# Side-chain edits in a minibinder against a bacterial DUF1015 domain-containing protein

Target sequence: MDYNRVVADLAGNPEEEFIKKISEKFTIEKYSGESAYRPEARHTFGVYLDNYWYKLTAKPGTFDEDDVVDSLDVSILQNNLLTPILGIKDPRTDQRIEFVGGIRGLEELEKRVKAGMKVAFSMYPTSIEELMKVANAEKLMPPKSTWFEPKLRSGIFIHKL

Starting binder sequence: QSRQQELKEKMQELVNEVINYYLFATEESKEPFRAFVDLLKALYKSDDITEDDVEELEQAAEKFIDASR

A model of the two together, with the target as the first chain:
Amino acid sequence: MDYNRVVADLAGNPEEEFIKKISEKFTIEKYSGESAYRPEARHTFGVYLDNYWYKLTAKPGTFDEDDVVDSLDVSILQNNLLTPILGIKDPRTDQRIEFVGGIRGLEELEKRVKAGMKVAFSMYPTSIEELMKVANAEKLMPPKSTWFEPKLRSGIFIHKL
Amino acid sequence: QSRQQELKEKMQELVNEVINYYLFATEESKEPFRAFVDLLKALYKSDDITEDDVEELEQAAEKFIDASR
């Protein structure tokens, strides 16, 4: 299940310039399939612009592979595209960007762009393992190896420790 | 079995929702994030996930998201 984005404008960039700026940080290729492009691997993204889908792959050096936060796909997109190219620093409060989730998210992305939004982004899902690595890295105290590890019976021990 | 798969898919949906807010988390959202991850770790290892387990995970995700808004 993806949690995708739609953006209302290109922050004044003509489409050609927008693609050129993207290409400085991502490899970019036009997707020729019949359906919307759904990313198939980490560090890949879909972009829907002007009735075409594009496949994006983050170039080496655009994120720190050893940083569990910087290497998240949400970080890569934010730091290399949404902020520097589109001027979107905080997607929670910026009125130009909306999140789109659910089973029909890709079809909804195309619909919203056709209805007046300018560009859409499809995301590769963040794994549960990636999220747990982020949690461990945010500790100022030892990793939760000192935490209770629940015995596997219907979750009962999760709540009682 | 198809019920277990449905519940695991809901868990993955919650992960995706939580991660969208993580980059903008506040100091107040750090403990709710940890609570969400602890529940997630326990359920991820389980062979017998219940609807109540996923409801609790969803409530933890909501607390994190609300603290991050």
């Amino acid at each position: 299940m993806d949690y995708n984005r739609v953006v209302a404008d290109l922050a004044g960039n003509p489409e050609e310039e927008f693609i050129k700026k993207i290409s400085e940080k991502f490899t970019i290729e036009k997707y020729s399939g019949e359906s919307a492009y759904r990313p198939e691997a980490r560090h890949t993204f879909g972009v829907y612009l002007d009735n075409y889908w594009y496949k994006l792959t983050a170039k080496p050096g655009t994120f720190d592979e050893d940083d569990v936060v910087d290497s998240l796909d949400v970080s890569i997109l934010q730091n290399n595209l949404l902020t520097p190219i589109l001027g979107i620093k905080d997607p929670r409060t910026d009125q130009r960007i909306e999140f789109v989730g659910g089973i029909r998210g890709l079809e909804e992305l195309e619909k919203r762009v056709k209805a007046g939004m300018k560009v859409a982004f499809s995301m590769y899902p963040t794994s549960i393992e990636e999220l747990m690595k982020v949690a461990n890295a945010e500790k100022l105290m030892p990793p939760k190896s000192t935490w209770f590890e629940p015995k596997l019976r219907s979750g009962i021990f999760i709540h009682k420790l | 079995q198809s019920r277990q798969q449905e519940l695991k898919e809901k868990m993955q949906e919650l992960v995706n929702e939580v991660i969208n807010y993580y980059l903008f988390a506040t100091e107040e959202s750090k403990e709710p994030f940890r609570a969400f991850v602890d529940l997630l770790k326990a359920l991820y290892k389980s062979d017998d996930i219940t609807e109540d387990d996923v409801e609790e995970l969803e409530q933890a995700a909501e607390k994190f998201i609300d603290a991050s808004r």

All structures and binding outcomes described here were computed, and none was measured.

## 1. F24S/D38Y

The binder's loop residue F24 lay against target Q78, D90, P91 and R92, while D38, in helix 2, had no steady partner. The predicted verdict on F24S/D38Y was an equivalent binder, and the starting design remained the current lead.

In a shifted pose, S24 kept the backbone hydrogen bond to target R92 and bonded to D90, while Y38 reached target P142 and E149. Either the phenyl ring was dispensable or the new contacts offset its loss.

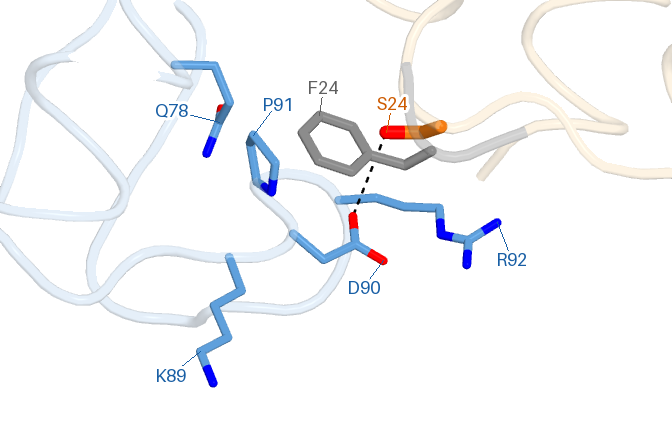
F24S beside target Q78, K89, D90, P91 and R92, with the old side chain gray, the new one orange and target residues blue. Here and below, any dashes link polar atoms that lie close in one sampled model; the text follows the consensus of the predictions, so the two can differ.

## 2. N20K/F36Q

Binder N20, in helix 1, touched target Y3 and hydrogen-bonded to R5, and F36, in helix 2, rested on target L131. The N20K/F36Q variant showed greatly reduced predicted binding and was discarded.

K20 met target Y3 and F99 but lacked the bond to R5, Q36 had no lasting contact, and the pose moved. A positive charge near an arginine and the loss of a hydrophobic partner for L131 were both plausible causes.

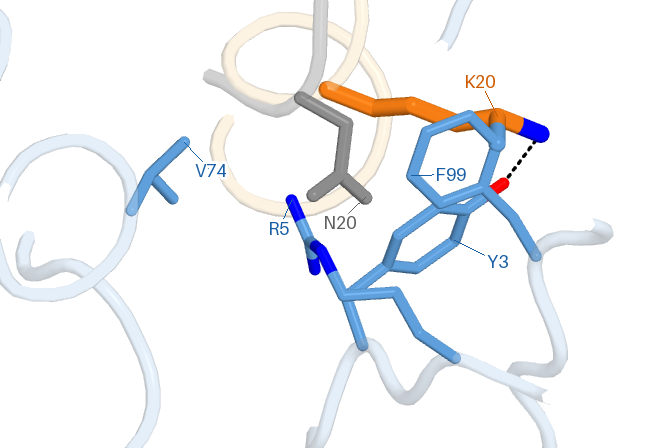
N20K with target Y3, R5, V74 and F99.

## 3. E17I/D48N

Binder E17, in helix 1, leaned on target Y3, whereas the loop residue D48 made no regular contact. With E17I/D48N, computed binding stayed about level, and the current lead stood.

I17 still touched Y3, and N48 remained unengaged. The tyrosine apparently accepted a branched hydrocarbon as readily as the carbon stem of a glutamate.

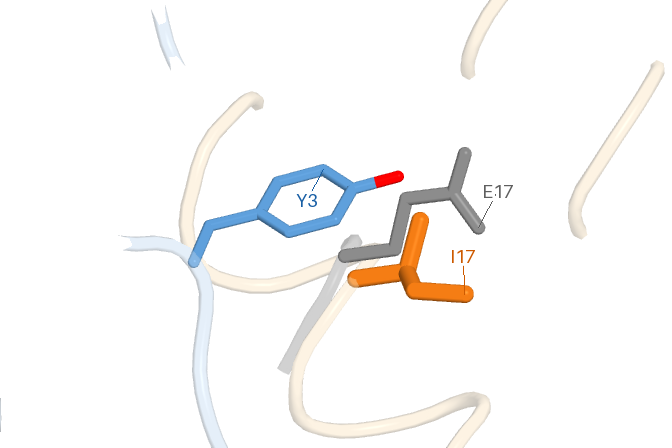
E17I next to target Y3.

## 4. V37A

Binder V37, in helix 2, sat against target A135. According to the model, V37A likely enhanced binding, and this variant became the current lead.

A37 only grazed target L131 and A135, but the pose shifted and binder V15 gained contact with target T126. The smaller side chain may have let the binder settle more favorably against the target helix.

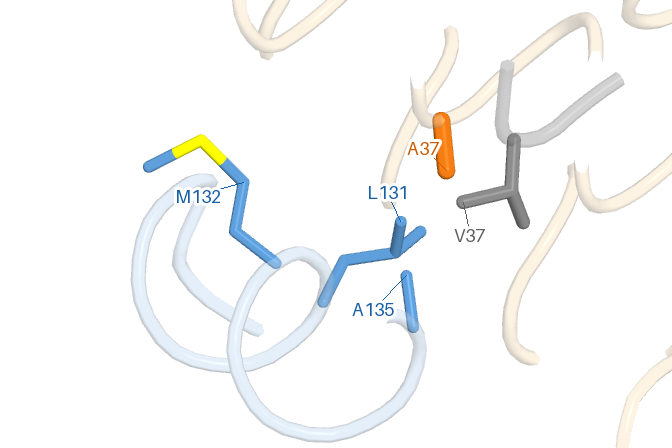
V37A with target L131, M132 and A135.

## 5. F24L/K41S

Binder F24 covered the target's Q78 and D90–R92 patch. K41, in helix 2, touched target M132 and hydrogen-bonded to N136, close to the like charge of K139. F24L/K41S was judged an equivalent binder in prediction and was not retained.

L24 touched only P91 and R92, and S41 scarcely reached M132, while binder Y22 and K30 picked up target W147. These gains, or relief of charge repulsion, may have balanced the losses.

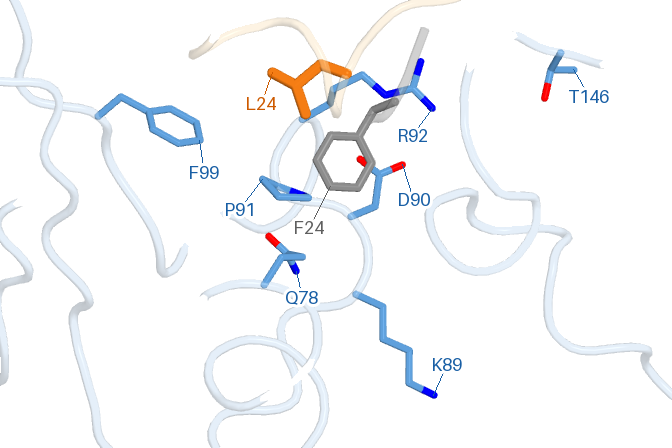
F24L among target Q78, K89, D90, P91, R92, F99 and T146.

## 6. F33M

Binder F33, in helix 2, spanned target L131, V134 and A135. The F33M variant showed reduced binding in the model and was set aside.

The pose shifted, and M33 retained only L131. A flexible methionine probably could not cover this nonpolar helical face as a broad, rigid ring did.

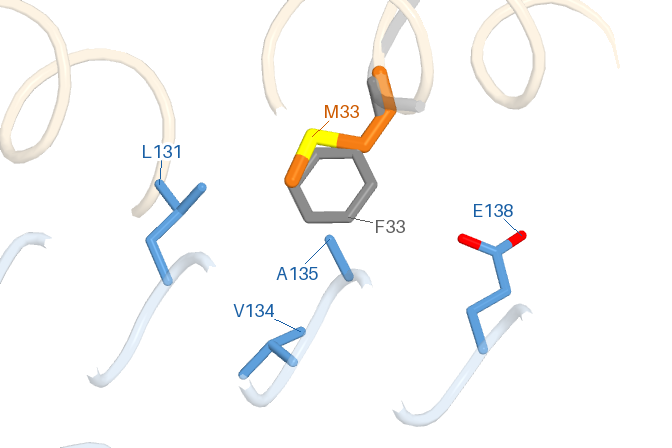
F33M facing target L131, V134, A135 and E138.

## 7. T26D/K45D

Neither binder T26, in the loop after helix 1, nor K45, in helix 2, touched the target consistently. With T26D/K45D, predicted binding rose, and both edits entered the current lead.

Neither aspartate found a stable partner, so direct contacts did not explain the gain. Binder K41 lost its bond to target N136 and its unfavorable proximity to K139. A more negative binder may have suited nearby basic target residues, but neither edit was tested alone.

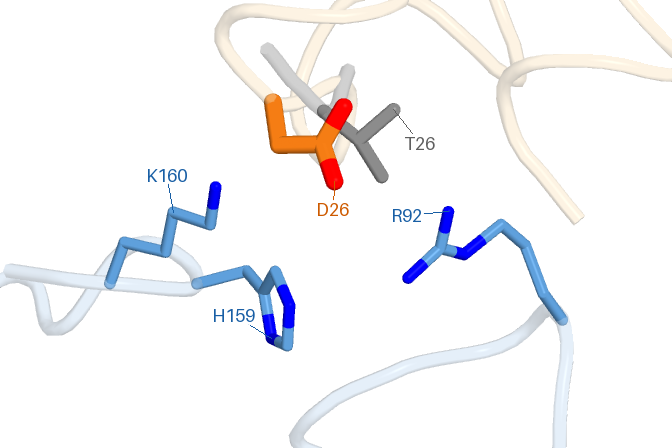
T26D with target R92, H159 and K160.

## 8. E9T/D26E

Binder E9, in helix 1, and the loop residue D26 both lacked steady target contacts. The model suggested that E9T/D26E had little effect on binding, so the current lead was kept.

T9 and E26 were equally unengaged. Position 26 kept its negative charge, and the length of its acidic side chain seemed to matter little.

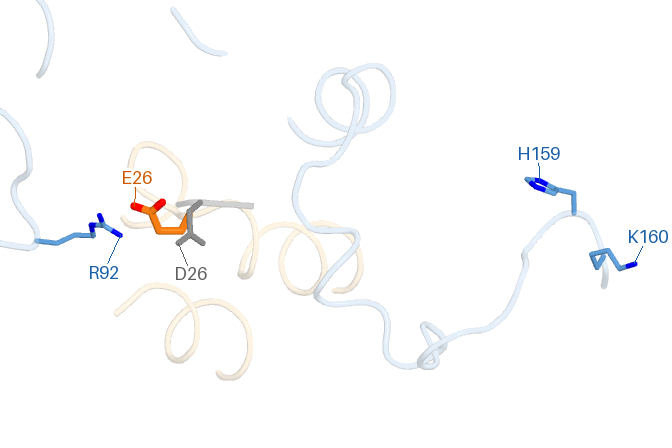
D26E with target R92, H159 and K160.

## 9. Q12M/V15H

In binder helix 1, Q12 hydrogen-bonded to the backbone of target T126, and V15 nestled among T126, I128 and L131. The computed verdict on Q12M/V15H was a severely impaired binder, and it was dropped.

M12 exchanged the hydrogen bond for contact with I128. H15 bonded to the backbone of T126 and S127 but left I128, and binder V18 lost target L131. A larger, polar ring probably fitted poorly in the valine's hydrophobic site, although the methionine may also have contributed.

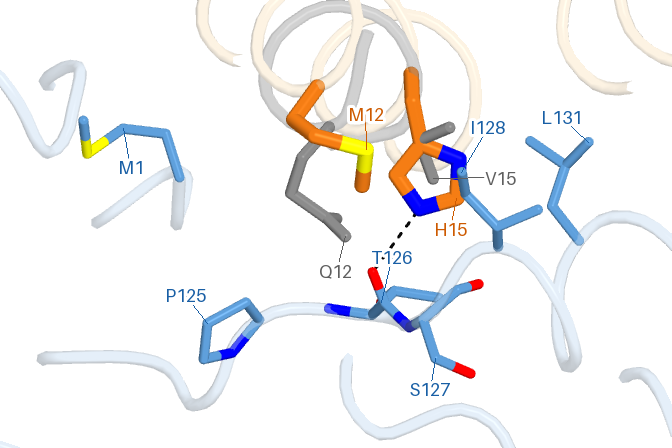
V15H and Q12M with target M1, P125, T126, S127, I128 and L131.

## 10. I19Y/S68W

Binder I19, in helix 1, fitted against target L72, V74 and T126, and the backbone of S68, in helix 3, hydrogen-bonded to target R92. The I19Y/S68W variant showed sharply reduced predicted binding and was rejected.

The model could not place this binder reliably, so its contacts could not be read. Either bulky aromatic side chain might have obstructed docking.

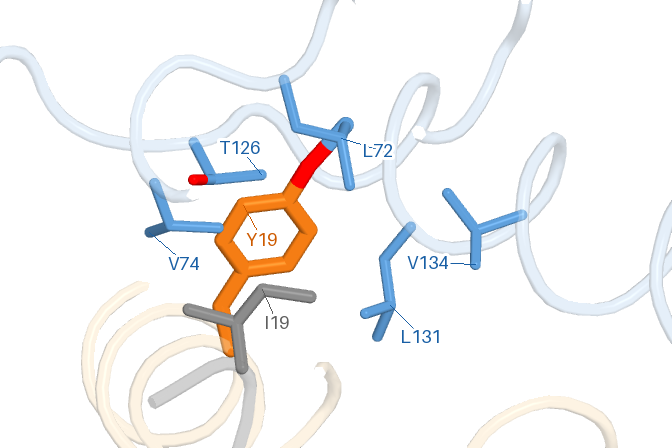
I19Y with target L72, V74, T126, L131 and V134.

## 11. I19Q

This edit changed only binder I19, the partner of target L72, V74 and T126. With I19Q, modelled binding fell steeply, and the current lead stayed in place.

Q19 touched V74 and hydrogen-bonded to T126 but lost L72, which binder Y22 now met. Binder N16 lost its bond to the T126 backbone, and V18 lost target L131. The new hydrogen bond apparently could not repay the cost of placing an amide in a largely nonpolar site.

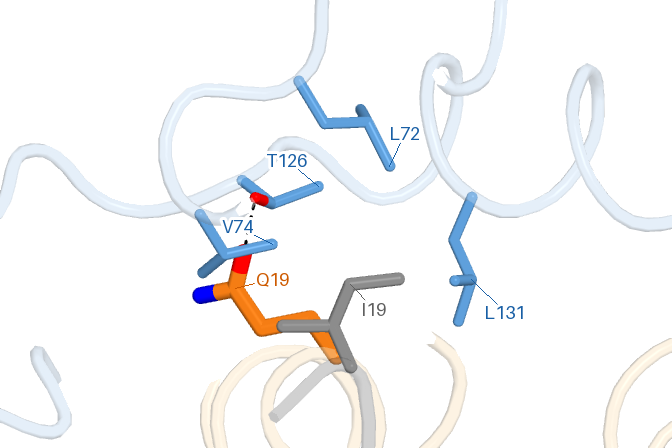
I19Q among target L72, V74, T126 and L131.

## 12. E9I/I19Y

This variant altered two helix 1 residues of the binder, the unengaged E9 and I19, which contacted target L72, V74 and T126. By the model's account, E9I/I19Y likely diminished binding greatly, and it was not carried forward.

Again no dependable pose emerged. Tyrosine was the edit shared with variant 10, which suggested that it was too large for the site. Together with I19Q, this pointed to a need for a compact, nonpolar side chain.

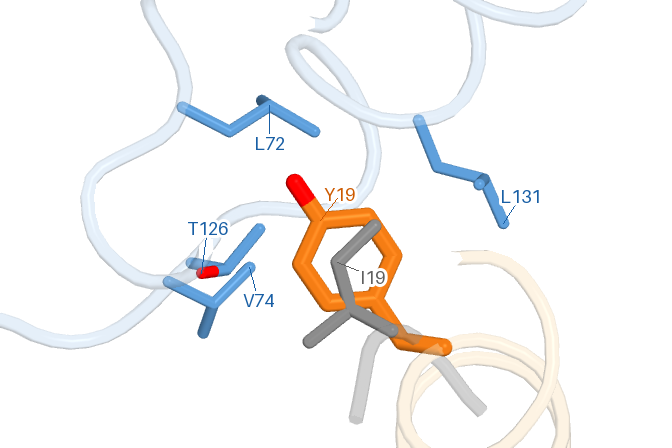
I19Y among target L72, V74, T126 and L131.

## 13. Q12S/K30R

Binder Q12 hydrogen-bonded to the target's T126 backbone, and K30, in helix 2, formed a salt bridge with target E138. Q12S/K30R was assessed as an improved binder in prediction and became the current lead.

S12 only brushed T126 and I128. R30 kept the salt bridge and added hydrogen bonds to the backbone of target E138 and M141, as a guanidinium group's several donors allow. Binder M11, N16 and A25 also gained contact with target I128, T126 and W147, respectively. The arginine offered a plausible explanation, but its effect was not isolated.

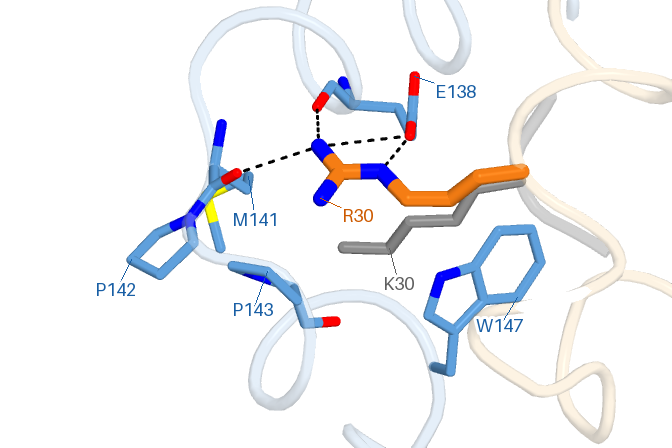
K30R with target E138, M141, P142, P143 and W147.

## 14. E9D/Y44H

Binder E9 had no steady partner, while Y44, in helix 2, lay across target I128, E129 and M132 and hydrogen-bonded to E129. The E9D/Y44H variant showed essentially unchanged predicted binding and was not adopted.

D9 lightly touched target M1. H44 preserved the contacts with I128 and M132 and the bond to E129, so a smaller polar ring seemed able to do much of the tyrosine's work.

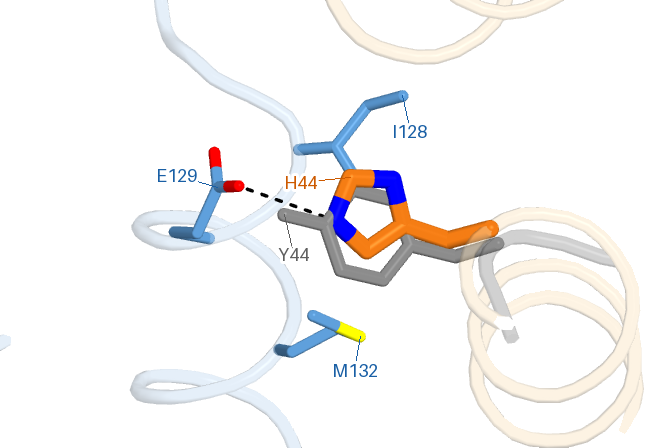
Y44H against target I128, E129 and M132.

## 15. S12Q/R34Q

Binder S12 skimmed target T126 and I128, and R34, in helix 2, formed a salt bridge with target E138. With S12Q/R34Q, expected binding held steady, and the current lead remained.

Q12 recovered its bond to the T126 backbone. Q34 gave up the salt bridge, instead touching target A135 and K139 and bonding to the A135 backbone. This was consistent with R30 having supplied the earlier gain, although the present edits might have cancelled each other.

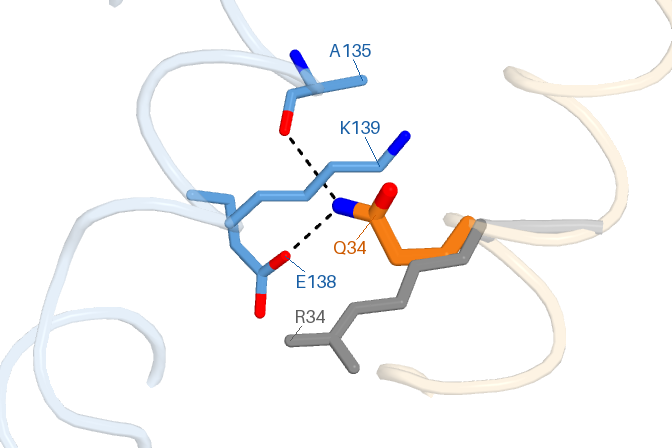
R34Q near target A135, E138 and K139.

## 16. Y44H

Here binder Y44, the partner of target I128, E129 and M132, was replaced alone. The model indicated that Y44H likely left binding about the same, and the current lead was retained.

H44 again touched I128 and M132 and hydrogen-bonded to E129. The tolerance seen in variant 14 therefore did not appear to depend on E9D.

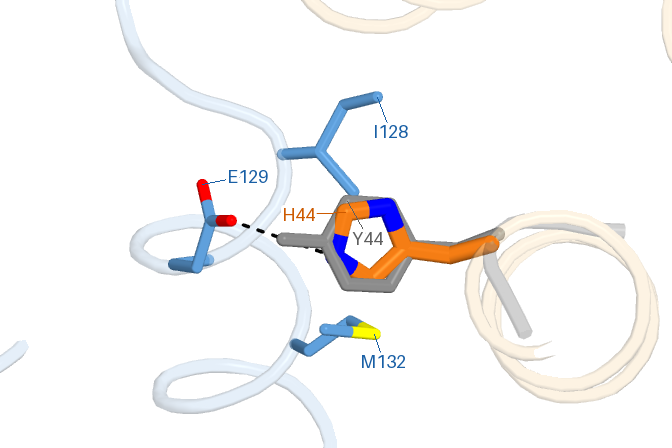
Y44H beside target I128, E129 and M132.

## What the predictions favored

The best design was variant 13, carrying Q12S/T26D/K30R/V37A/K45D. It was predicted to bind far better than the starting design, with a confidently modelled interface.

Final binder sequence: QSRQQELKEKMSELVNEVINYYLFADEESREPFRAFADLLKALYDSDDITEDDVEELEQAAEKFIDASR

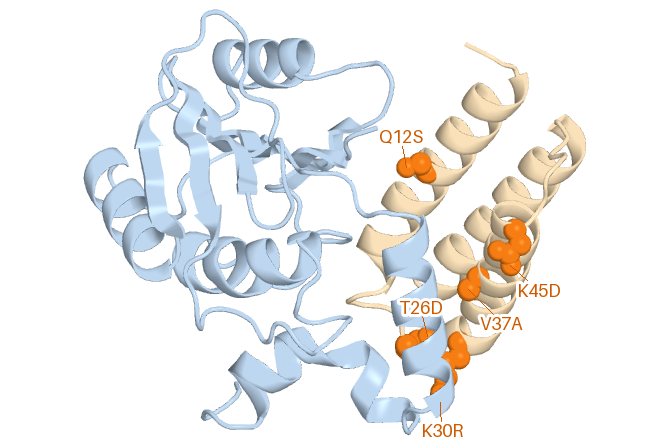
The final complex, with the target pale blue, the binder pale orange and side chains that differ from the start shown as orange spheres.

The predictions favored a well-fitted hydrophobic center. The clearest preferences, from single edits, were binder isoleucine at 19 against target L72, V74 and T126, phenylalanine at 33 across L131, V134 and A135, and a small alanine at 37. Paired edits also supported keeping binder V15 and F36 against target L131, and the neutral N20 beside target R5.

Around this center, the predictions favored binder arginine at 30, reaching target E138 and the nearby backbone, and acidic residues at 26 and 45, all on evidence from paired edits. Binder position 44 accepted either ring able to bond to target E129, and positions 9, 12, 17, 24, 34 and 41 tolerated some change. The changes to avoid were bulk or polarity at 19, loss of the ring at 33 and, less certainly, polar side chains at 15 or 36 and a positive charge at 20.